# Mutating a minibinder against rubrerythrin

The target is rubrerythrin from Geobacter sp. OR-1.

Target sequence: MADSPLPIWDDMRTLDACVLIEETCASIYYAFAGLFADNAKFSTLWTEMAIEEESHAEQFRTVRAIHFDSYTPFDDENFLIRHILEHVTNLNENIKVKTPTLKDALITALILEKSIEKYHLETSKRVMDPELAKLLEVMVEYSHGHIEMLHIAADSA

Starting binder sequence: SSRERLRRLRRDRRQAARDFDDAVEARMQAPSGSEVAGDAVQDAIDRLLDAGFAVPDQKVVIANE

The predicted pose of the binder on its target:
Amino acid sequence: MADSPLPIWDDMRTLDACVLIEETCASIYYAFAGLFADNAKFSTLWTEMAIEEESHAEQFRTVRAIHFDSYTPFDDENFLIRHILEHVTNLNENIKVKTPTLKDALITALILEKSIEKYHLETSKRVMDPELAKLLEVMVEYSHGHIEMLHIAADSA
Amino acid sequence: SSRERLRRLRRDRRQAARDFDDAVEARMQAPSGSEVAGDAVQDAIDRLLDAGFAVPDQKVVIANE
Repeated sequence: MADSPLPIWDDMRTLDACVLIEETCASIYYAFAGLFADNAKFSTLWTEMAIEEESHAEQFRTVRAIHFDSYTPFDDENFLIRHILEHVTNLNENIKVKTPTLKDALITALILEKSIEKYHLETSKRVMDPELAKLLEVMVEYSHGHIEMLHIAADSA
Repeated sequence: SSRERLRRLRRDRRQAARDFDDAVEARMQAPSGSEVAGDAVQDAIDRLLDAGFAVPDQKVVIANE
């Protein structure tokens, strides 16, 4: 008699997605730092956010390397969540054709941070490893901080 | 049937993705302080992630050889 495996949450695919999300955010924010290099205030903002996203990617890589060594078959959620990042990345790649305004960059970053915040929050409720859940909750707080920084920056623009 | 439910899940995910793309486009074209456009994006984010975290009703079946 064949067993019917139940779907279980795939912490490894979650970690892979989180690393990709943070790396993609870093790339977007570095691109904004370059585009707005003549405005030191915003170039510094974008550079600092990019560096923080690199640090977040490293934190997820570390957990992945230490705690997860297993293969699992479930991956549909990771594909759909990557759609958010692909959409925002496509907006950013339009920079090569048309430079965004600072307003457009700030709105794009706010959408990205809100999407990532929601992803981290919902994922923290589903992952199997409690240390990963705690890391995701910390990442929600970082997203709150980034959203606040972006609002303050937008108010002074 | 399980095949119908999987097709519905995939359709719901594609619709949520399209609605998200449309809401983002509308937000970018709206005035920077538009609460309506901002709320629409937040709603689209919520629906996209709900669709992404939905679990199929049917379980994976492994054929016994």

All structures and binding outcomes here are computed predictions, and none has been measured.

## 1. R27Y

Arg27, in the binder's first helix, rests against the target's Ile107. Does R27Y reduce the predicted affinity?

Yes, affinity seems to decrease, and the starting design remains the incumbent. The mutant cannot be placed reliably on the target, so its contacts are unknown. A rigid ring may fit poorly where a flexible arginine lies.

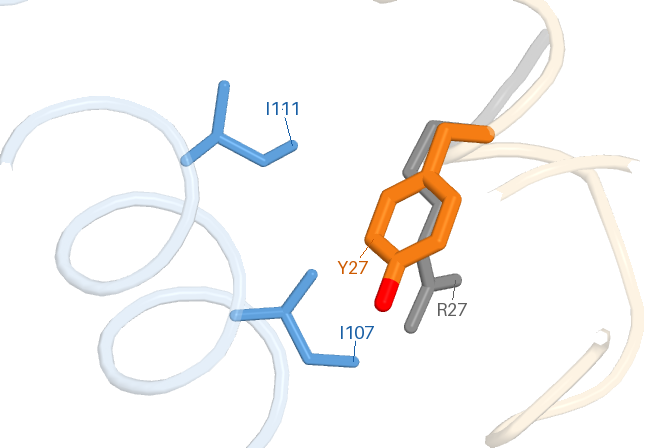
R27Y near the target's Ile107 and Ile111, with the old side chain gray, the new one orange and target residues blue. In every panel, a dashed line is a polar contact in that particular model; the text follows the consensus of the predictions, so the two can differ.

## 2. A30H and N64K

The binder's loop residue Ala30 hydrogen-bonds through its backbone to the target's Lys103, while Asn64, ending the second helix, has no lasting contact. Assume A30H and N64K are introduced. Is binding predicted to drop?

Yes, it is predicted to drop. The binder shifts, and neither new residue holds onto the target. The lost hydrogen bond may matter, but the two mutations cannot be judged separately.

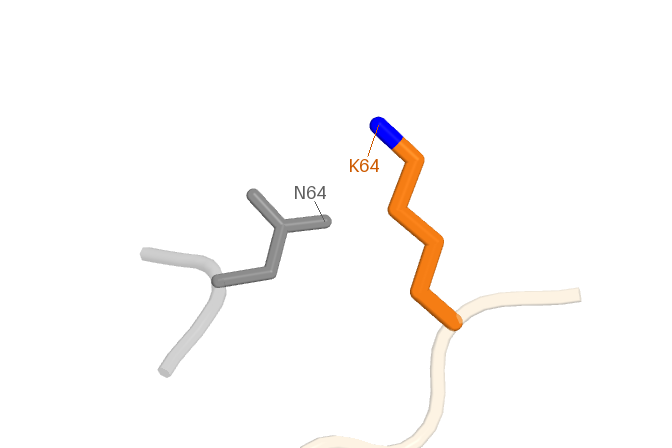
N64K, with the old binder laid onto the new pose and no target residue close enough to draw.

## 3. D46S

Asp46, in the binder's second helix, forms a salt bridge with the target's Lys118. Which verdict describes the predicted effect of D46S on binding?

Decline. No dependable bound arrangement emerges. Serine is short and uncharged, so losing the attraction to that lysine is a plausible cause.

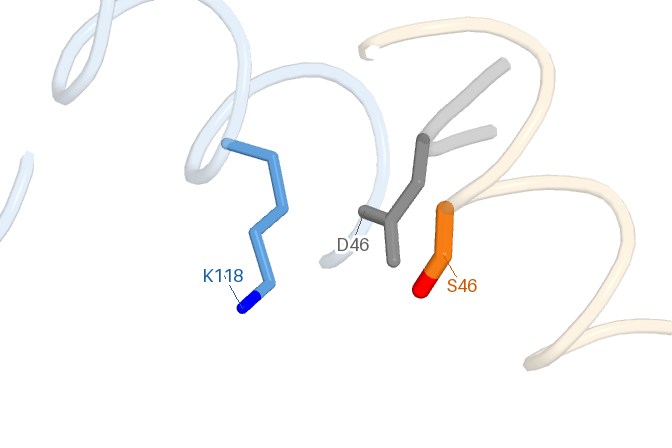
D46S beside the target's Lys118.

## 4. R13K

Arg13, in the binder's first helix, lies against the target's Asp76 and Leu80. Is R13K expected to increase affinity?

Yes, an increase is expected, and this mutant becomes the incumbent. Lys13 leans on the target's Phe79 instead. It keeps the positive charge, and its slimmer tip may settle more easily beside the aromatic ring.

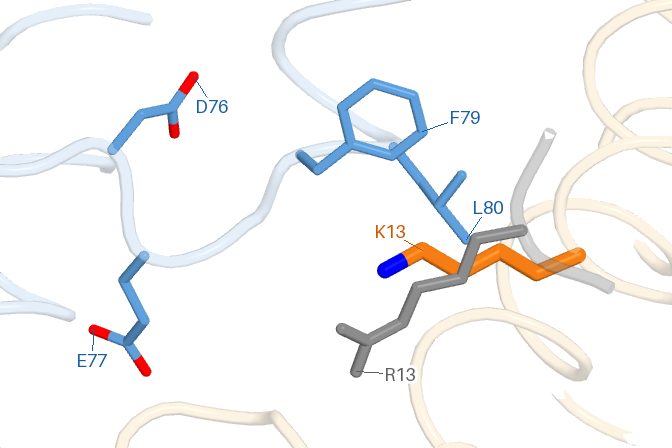
R13K among the target's Asp76, Glu77, Phe79 and Leu80.

## 5. Q42E and G52Y

In the binder's second helix, Gln42 grazes the target's Lys114 and Gly52 just reaches its Leu80. Do Q42E and G52Y together weaken the modelled interaction?

No, it tightens in the model, and both mutations are carried forward. Glu42 forms a salt bridge with the target's Lys114. Tyr52 contacts the target's Glu77, Leu80 and Tyr119 and hydrogen-bonds to the Glu77 backbone. The binder also shifts, bringing its Pro56 onto the target's Trp9 and its Asp57 into a salt bridge with Arg126. Pairing a charge and filling a gap could both help, though their shares are unknown.

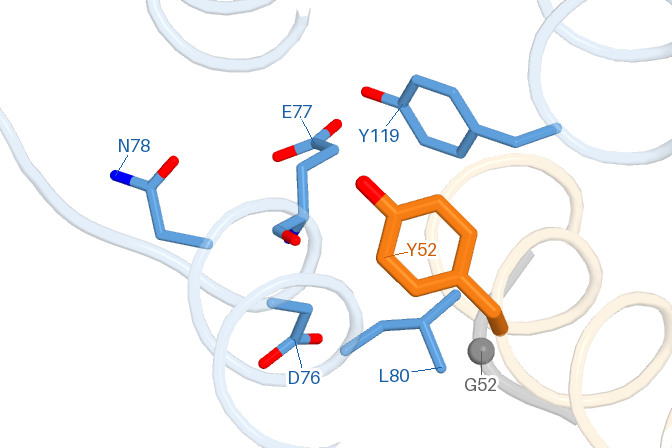
G52Y near the target's Glu77, Leu80 and Tyr119.

## 6. D57E

The binder's Asp57, late in the second helix, now pairs with the target's Arg126. Does D57E reduce the predicted affinity?

Yes, affinity seems to decrease. Glu57 keeps the salt bridge, and the binder's Arg27 even moves away from the like charge of the target's Lys103, so the contacts do not explain the loss. The longer side chain may be costlier to hold in place.

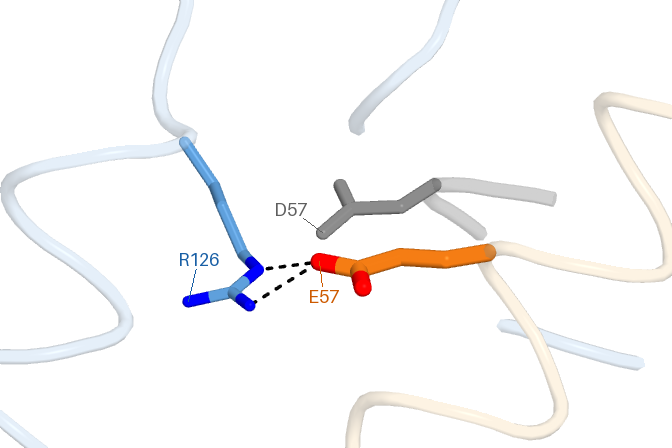
D57E facing the target's Arg126.

## 7. L49Y and V55T

In the binder's second helix, Leu49 sits against the target's Lys118 and Tyr119, while Val55 makes no consistent contact. Assume L49Y and V55T are introduced. Is binding predicted to drop?

Yes, it is predicted to drop sharply. Tyr49 adds contacts with the target's Leu80 and Glu122 and hydrogen bonds to the backbone of Ser115 and Tyr119; Thr55 stays unengaged. The binder shifts, and its Phe20 and Ile45 leave the target's Ile111. The larger ring may be displacing its neighbours, although this pair alone cannot establish that.

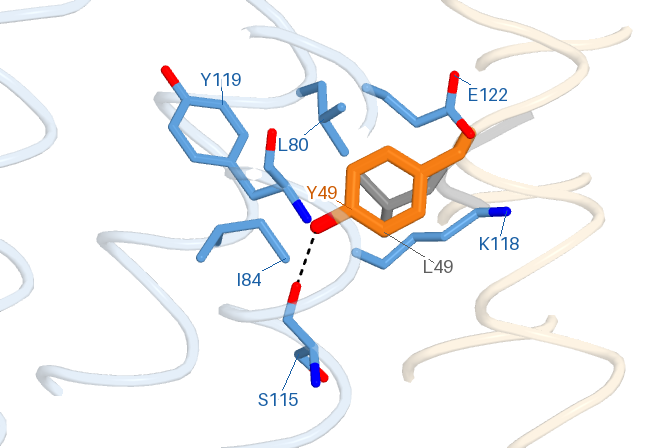
L49Y amid the target's Leu80, Ser115, Lys118, Tyr119 and Glu122.

## 8. N64W

Asn64, near the binder's C-terminus, now brushes the target's Leu6. Which verdict describes the predicted effect of N64W on binding?

Decline, and a large one. Trp64 finds no stable partner, and the binder moves. Three binder contacts vanish: Tyr52 with the target's Tyr119, Pro56 with Trp9 and Asp57 with Arg126. Bulk at the tip may unsettle this end of the helix.

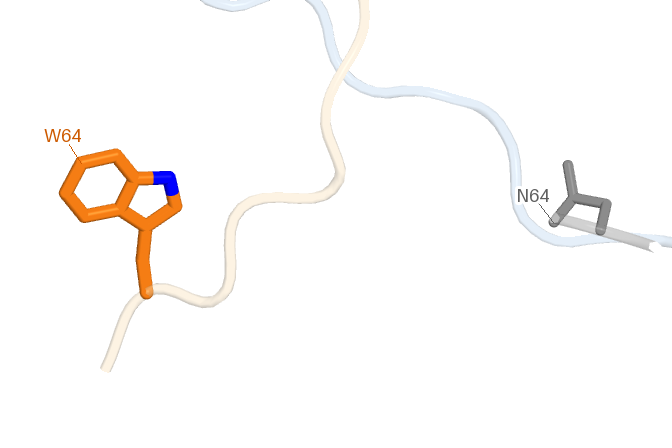
N64W, with the old binder laid onto the new pose and no target residue near enough to show.

## 9. A17I

Ala17, in the binder's first helix, touches the target's His83. Is A17I expected to increase affinity?

No, essentially no change is expected, and the incumbent stays. Ile17 touches the same histidine, while the binder's Val24 loses contact with the target's His87. The extra hydrophobic bulk apparently fits without finding anything new to cover.

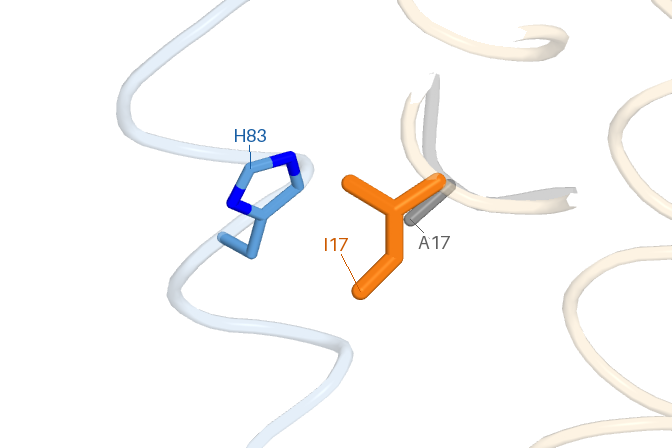
A17I against the target's His83.

## 10. A17L and D57Q

The binder's Ala17 meets the target's His83, and its Asp57 forms a salt bridge with the target's Arg126. Do A17L and D57Q together weaken the modelled interaction?

Yes, it weakens greatly in the model. Leu17 still meets the target's His83, but Gln57 loses the bridge and only skims the target's Pro7. The binder's Pro56 also leaves the target's Trp9. Since isoleucine is tolerated at 17, the missing charge is the likelier cause, though neither mutation is tested alone.

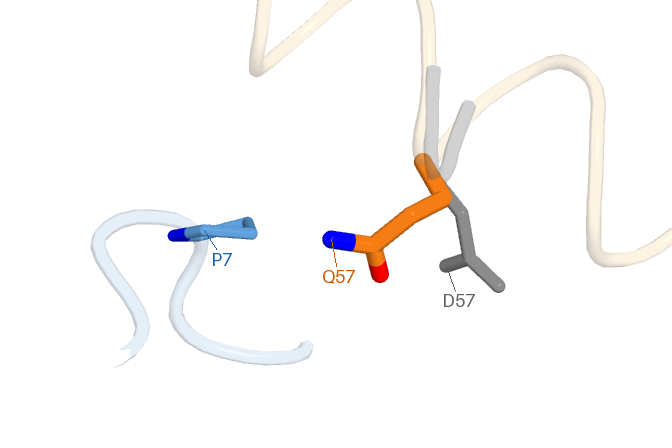
D57Q near the target's Pro7, with the old binder laid onto the new pose.

## 11. F53Y and P56D

Phe53, in the binder's second helix, nestles among the target's Trp9, Tyr119, Glu122, Thr123 and Arg126. A turn later, the binder's Pro56 also touches Trp9. Do F53Y and P56D reduce the predicted affinity?

Yes, affinity seems to decrease steeply. Tyr53 hydrogen-bonds to the target's Glu122 backbone and Thr123, and Asp56 stays on Trp9. However, the binder's Tyr52 and Tyr53 both lack contact with the target's Tyr119. Accommodating the hydroxyl may pull the ring out of position, or the new charge may be unwelcome.

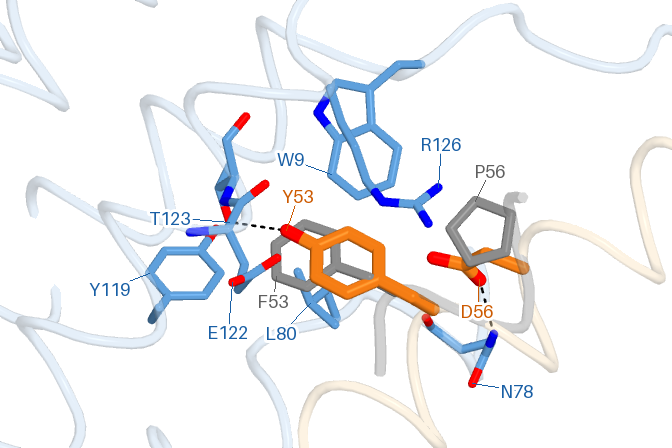
F53Y and P56D near the target's Trp9, Tyr119, Glu122, Thr123 and Arg126.

## 12. S32P and F53W

The binder's loop residue Ser32 touches the target's Lys103, and its Phe53 occupies the pocket bounded by the target's Trp9, Tyr119 and Arg126. Assume S32P and F53W are introduced. Is binding predicted to drop?

Yes, it is predicted to drop a long way. The model gives no trustworthy placement for this mutant. Proline could constrain the loop and tryptophan could crowd the pocket, but the pair does not distinguish these possibilities.

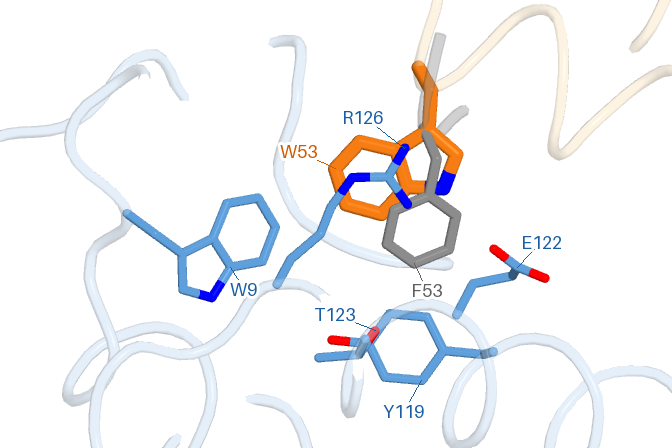
F53W with the target's Trp9, Tyr119, Glu122, Thr123 and Arg126.

## 13. L49Y

The binder's Leu49 lies on the target's Lys118 and Tyr119. Which verdict describes the predicted effect of L49Y alone?

Decline, and a steep one, so V55T is not needed for the earlier loss. Tyr49 additionally reaches the target's Leu80, Ile84 and Ser115, hydrogen-bonding to the serine's backbone. Meanwhile the binder's Asp21 loses its hydrogen bond to the target's His83, and its Ile45 slides from the target's Ile111 to Lys118. The ring seems to gain its contacts at the expense of the surrounding fit.

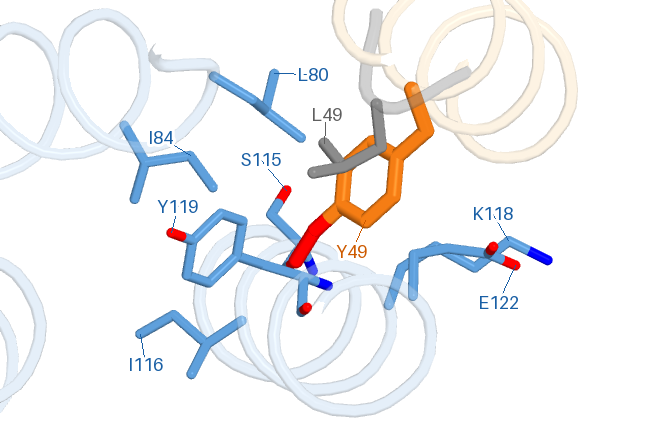
L49Y among the target's Leu80, Ile84, Ser115, Lys118 and Tyr119.

## 14. P56Y

Pro56, in the binder's second helix, rests on the target's Trp9. Is P56Y expected to increase affinity?

No, little change is expected, and the incumbent stays. Tyr56 keeps that contact and adds a hydrogen bond to the tryptophan's backbone. This gain may be offset elsewhere: the binder's Tyr52 leaves the target's Tyr119, and its Asp50 approaches the target's similarly charged Glu122.

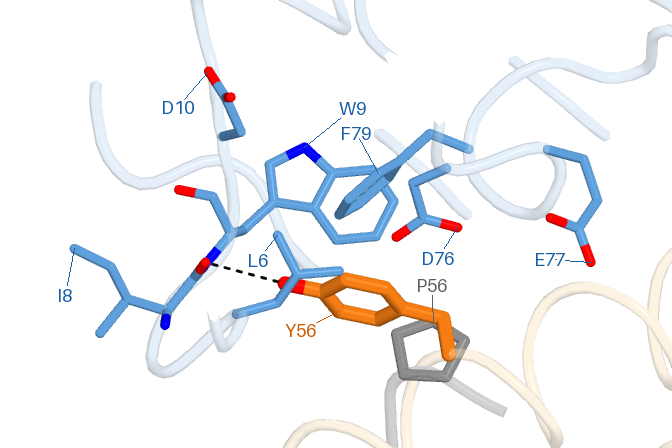
P56Y near the target's Ile8, Trp9 and Asp10.

## 15. F53W

The binder's Phe53 contacts the target's Trp9, Tyr119, Glu122, Thr123 and Arg126. Does F53W alone weaken the modelled interaction?

Yes, it weakens severely in the model, even without S32P. Trp53 keeps the target's Trp9 and Arg126 and reaches Leu80, but loses Tyr119, Glu122 and Thr123. The binder's Leu49 also leaves that tyrosine. The double ring is probably too large to sit where phenylalanine does.

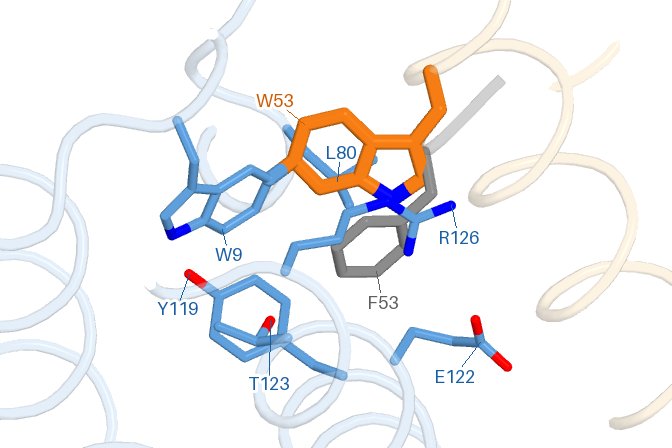
F53W near the target's Trp9, Leu80, Tyr119 and Arg126.

## 16. M28Q

Met28, at the end of the binder's first helix, lies against the target's Ile107. Does M28Q reduce the predicted affinity?

No, affinity seems to increase, and this mutant becomes the incumbent. The binder repositions, and the Gln28 backbone hydrogen-bonds to the target's Lys98. The binder's Arg27 gains hydrogen bonds to the target's Asp104 backbone and Thr108, and its Ser32 gains one to Thr101. These appear to outweigh lost contacts with the target's His83, His87 and Ile111. Glutamine may help indirectly, by letting this end settle on a more polar surface.

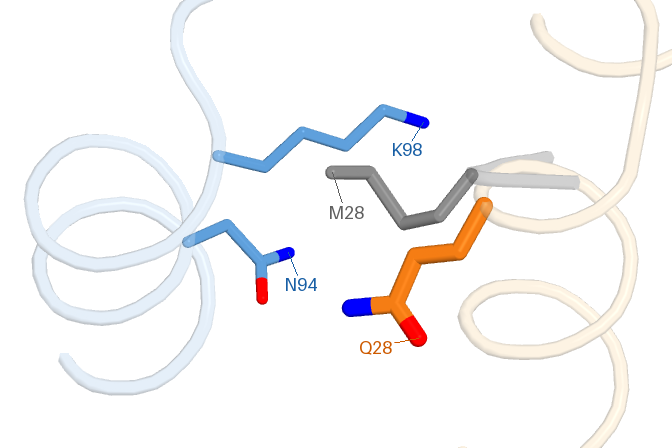
M28Q near the target's Asn94 and Lys98, with the old binder laid onto the new pose.

## 17. P56A

The binder's Pro56 still touches the target's Trp9. Assume P56A is introduced. Is binding predicted to drop?

No, it is predicted to stay about level, and the incumbent is kept. Ala56 preserves the contact, and the binder's Glu42 settles against the target's Lys114. With both alanine and tyrosine tolerated, side-chain size seems to matter little here.

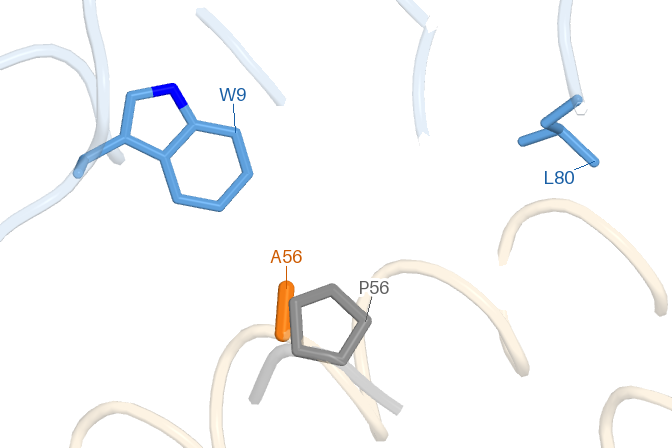
P56A near the target's Trp9 and Leu80.

## 18. F53E

The binder's Phe53 remains surrounded by the target's Trp9, Tyr119, Glu122, Thr123 and Arg126. Which verdict describes the predicted effect of F53E on binding?

Decline, by a wide margin. How the mutant would dock is uncertain. Glutamate might pair with the target's Arg126, but it removes the aromatic surface and puts a negative charge near the target's Glu122. Together with the other substitutions here, this suggests a pocket suited to phenylalanine's size and nonpolar character.

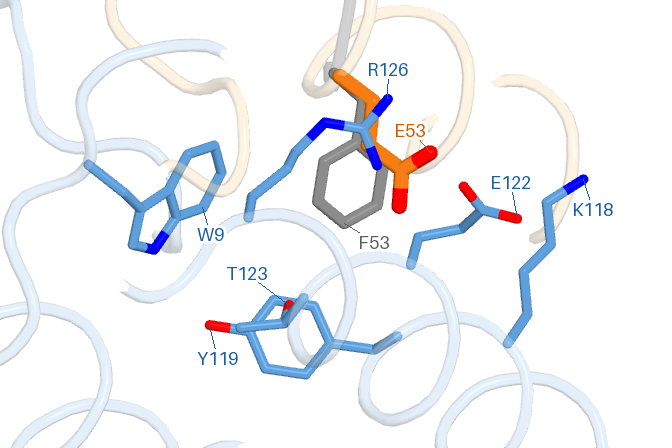
F53E laid onto the earlier design's pose, near the target's Trp9, Tyr119, Glu122 and Arg126.

## 19. S34N and L49A

The binder's loop residue Ser34 lightly touches the target's Asp104 and Ile107, while its Leu49 now lies on the target's Ser115 and Lys118. Are S34N and L49A expected to increase affinity?

No, a large decrease is expected. Asn34 has no persistent contact, and Ala49 keeps only the target's Lys118. The binder's Arg10 and Lys13 gain salt bridges with the target's Glu77, but its Arg27 and Ser32 lose their hydrogen bonds to the target's Asp104, Thr108 and Thr101. A disturbed loop, an underfilled position 49 or both could be responsible.

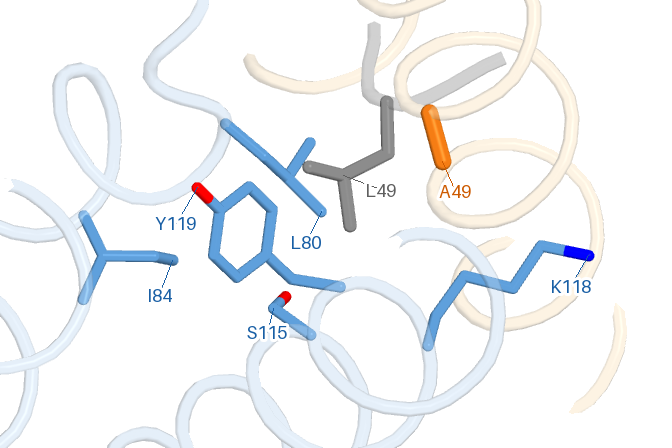
L49A near the target's Leu80, Ser115, Lys118 and Tyr119.

## What the predictions favor

The best design carries R13K, Q42E, G52Y and M28Q. It is predicted to bind far better than the starting design, with a confidently modelled interface.

Final binder sequence: SSRERLRRLRRDKRQAARDFDDAVEARQQAPSGSEVAGDAVEDAIDRLLDAYFAVPDQKVVIANE

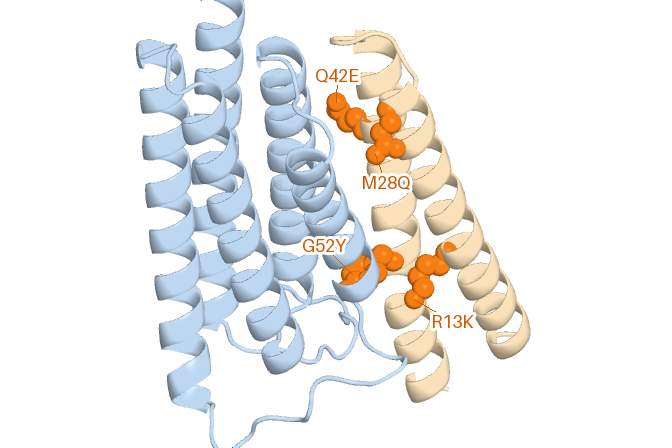
The whole final complex, with the target pale blue, the binder pale orange and side chains that differ from the start as orange spheres.

The predictions favor a closely fitted core on the binder's second helix: phenylalanine at 53 in the pocket around the target's Trp9 and Tyr119, leucine at 49 against Ser115 and Lys118, and tyrosine at 52 over Leu80 and Tyr119. Acidic binder residues flank this core, with Glu42 pairing with the target's Lys114, Asp46 and Asp50 with Lys118, and Asp57 with Arg126.

Around the binder's loop, the predictions favor polar residues, with Arg27, Gln28 and Ser32 hydrogen-bonding to the target between Lys98 and Thr108. On the binder's first helix, lysine is preferred to arginine at 13. Binder positions 17 and 56 tolerate some variation without an expected gain.

They disfavor tyrosine at binder positions 27 and 49, replacing Phe53, tryptophan at 64, removing the charge at 46 and lengthening Asp57. Extra contacts at a mutated residue are a poor guide when the surrounding interface loses its fit.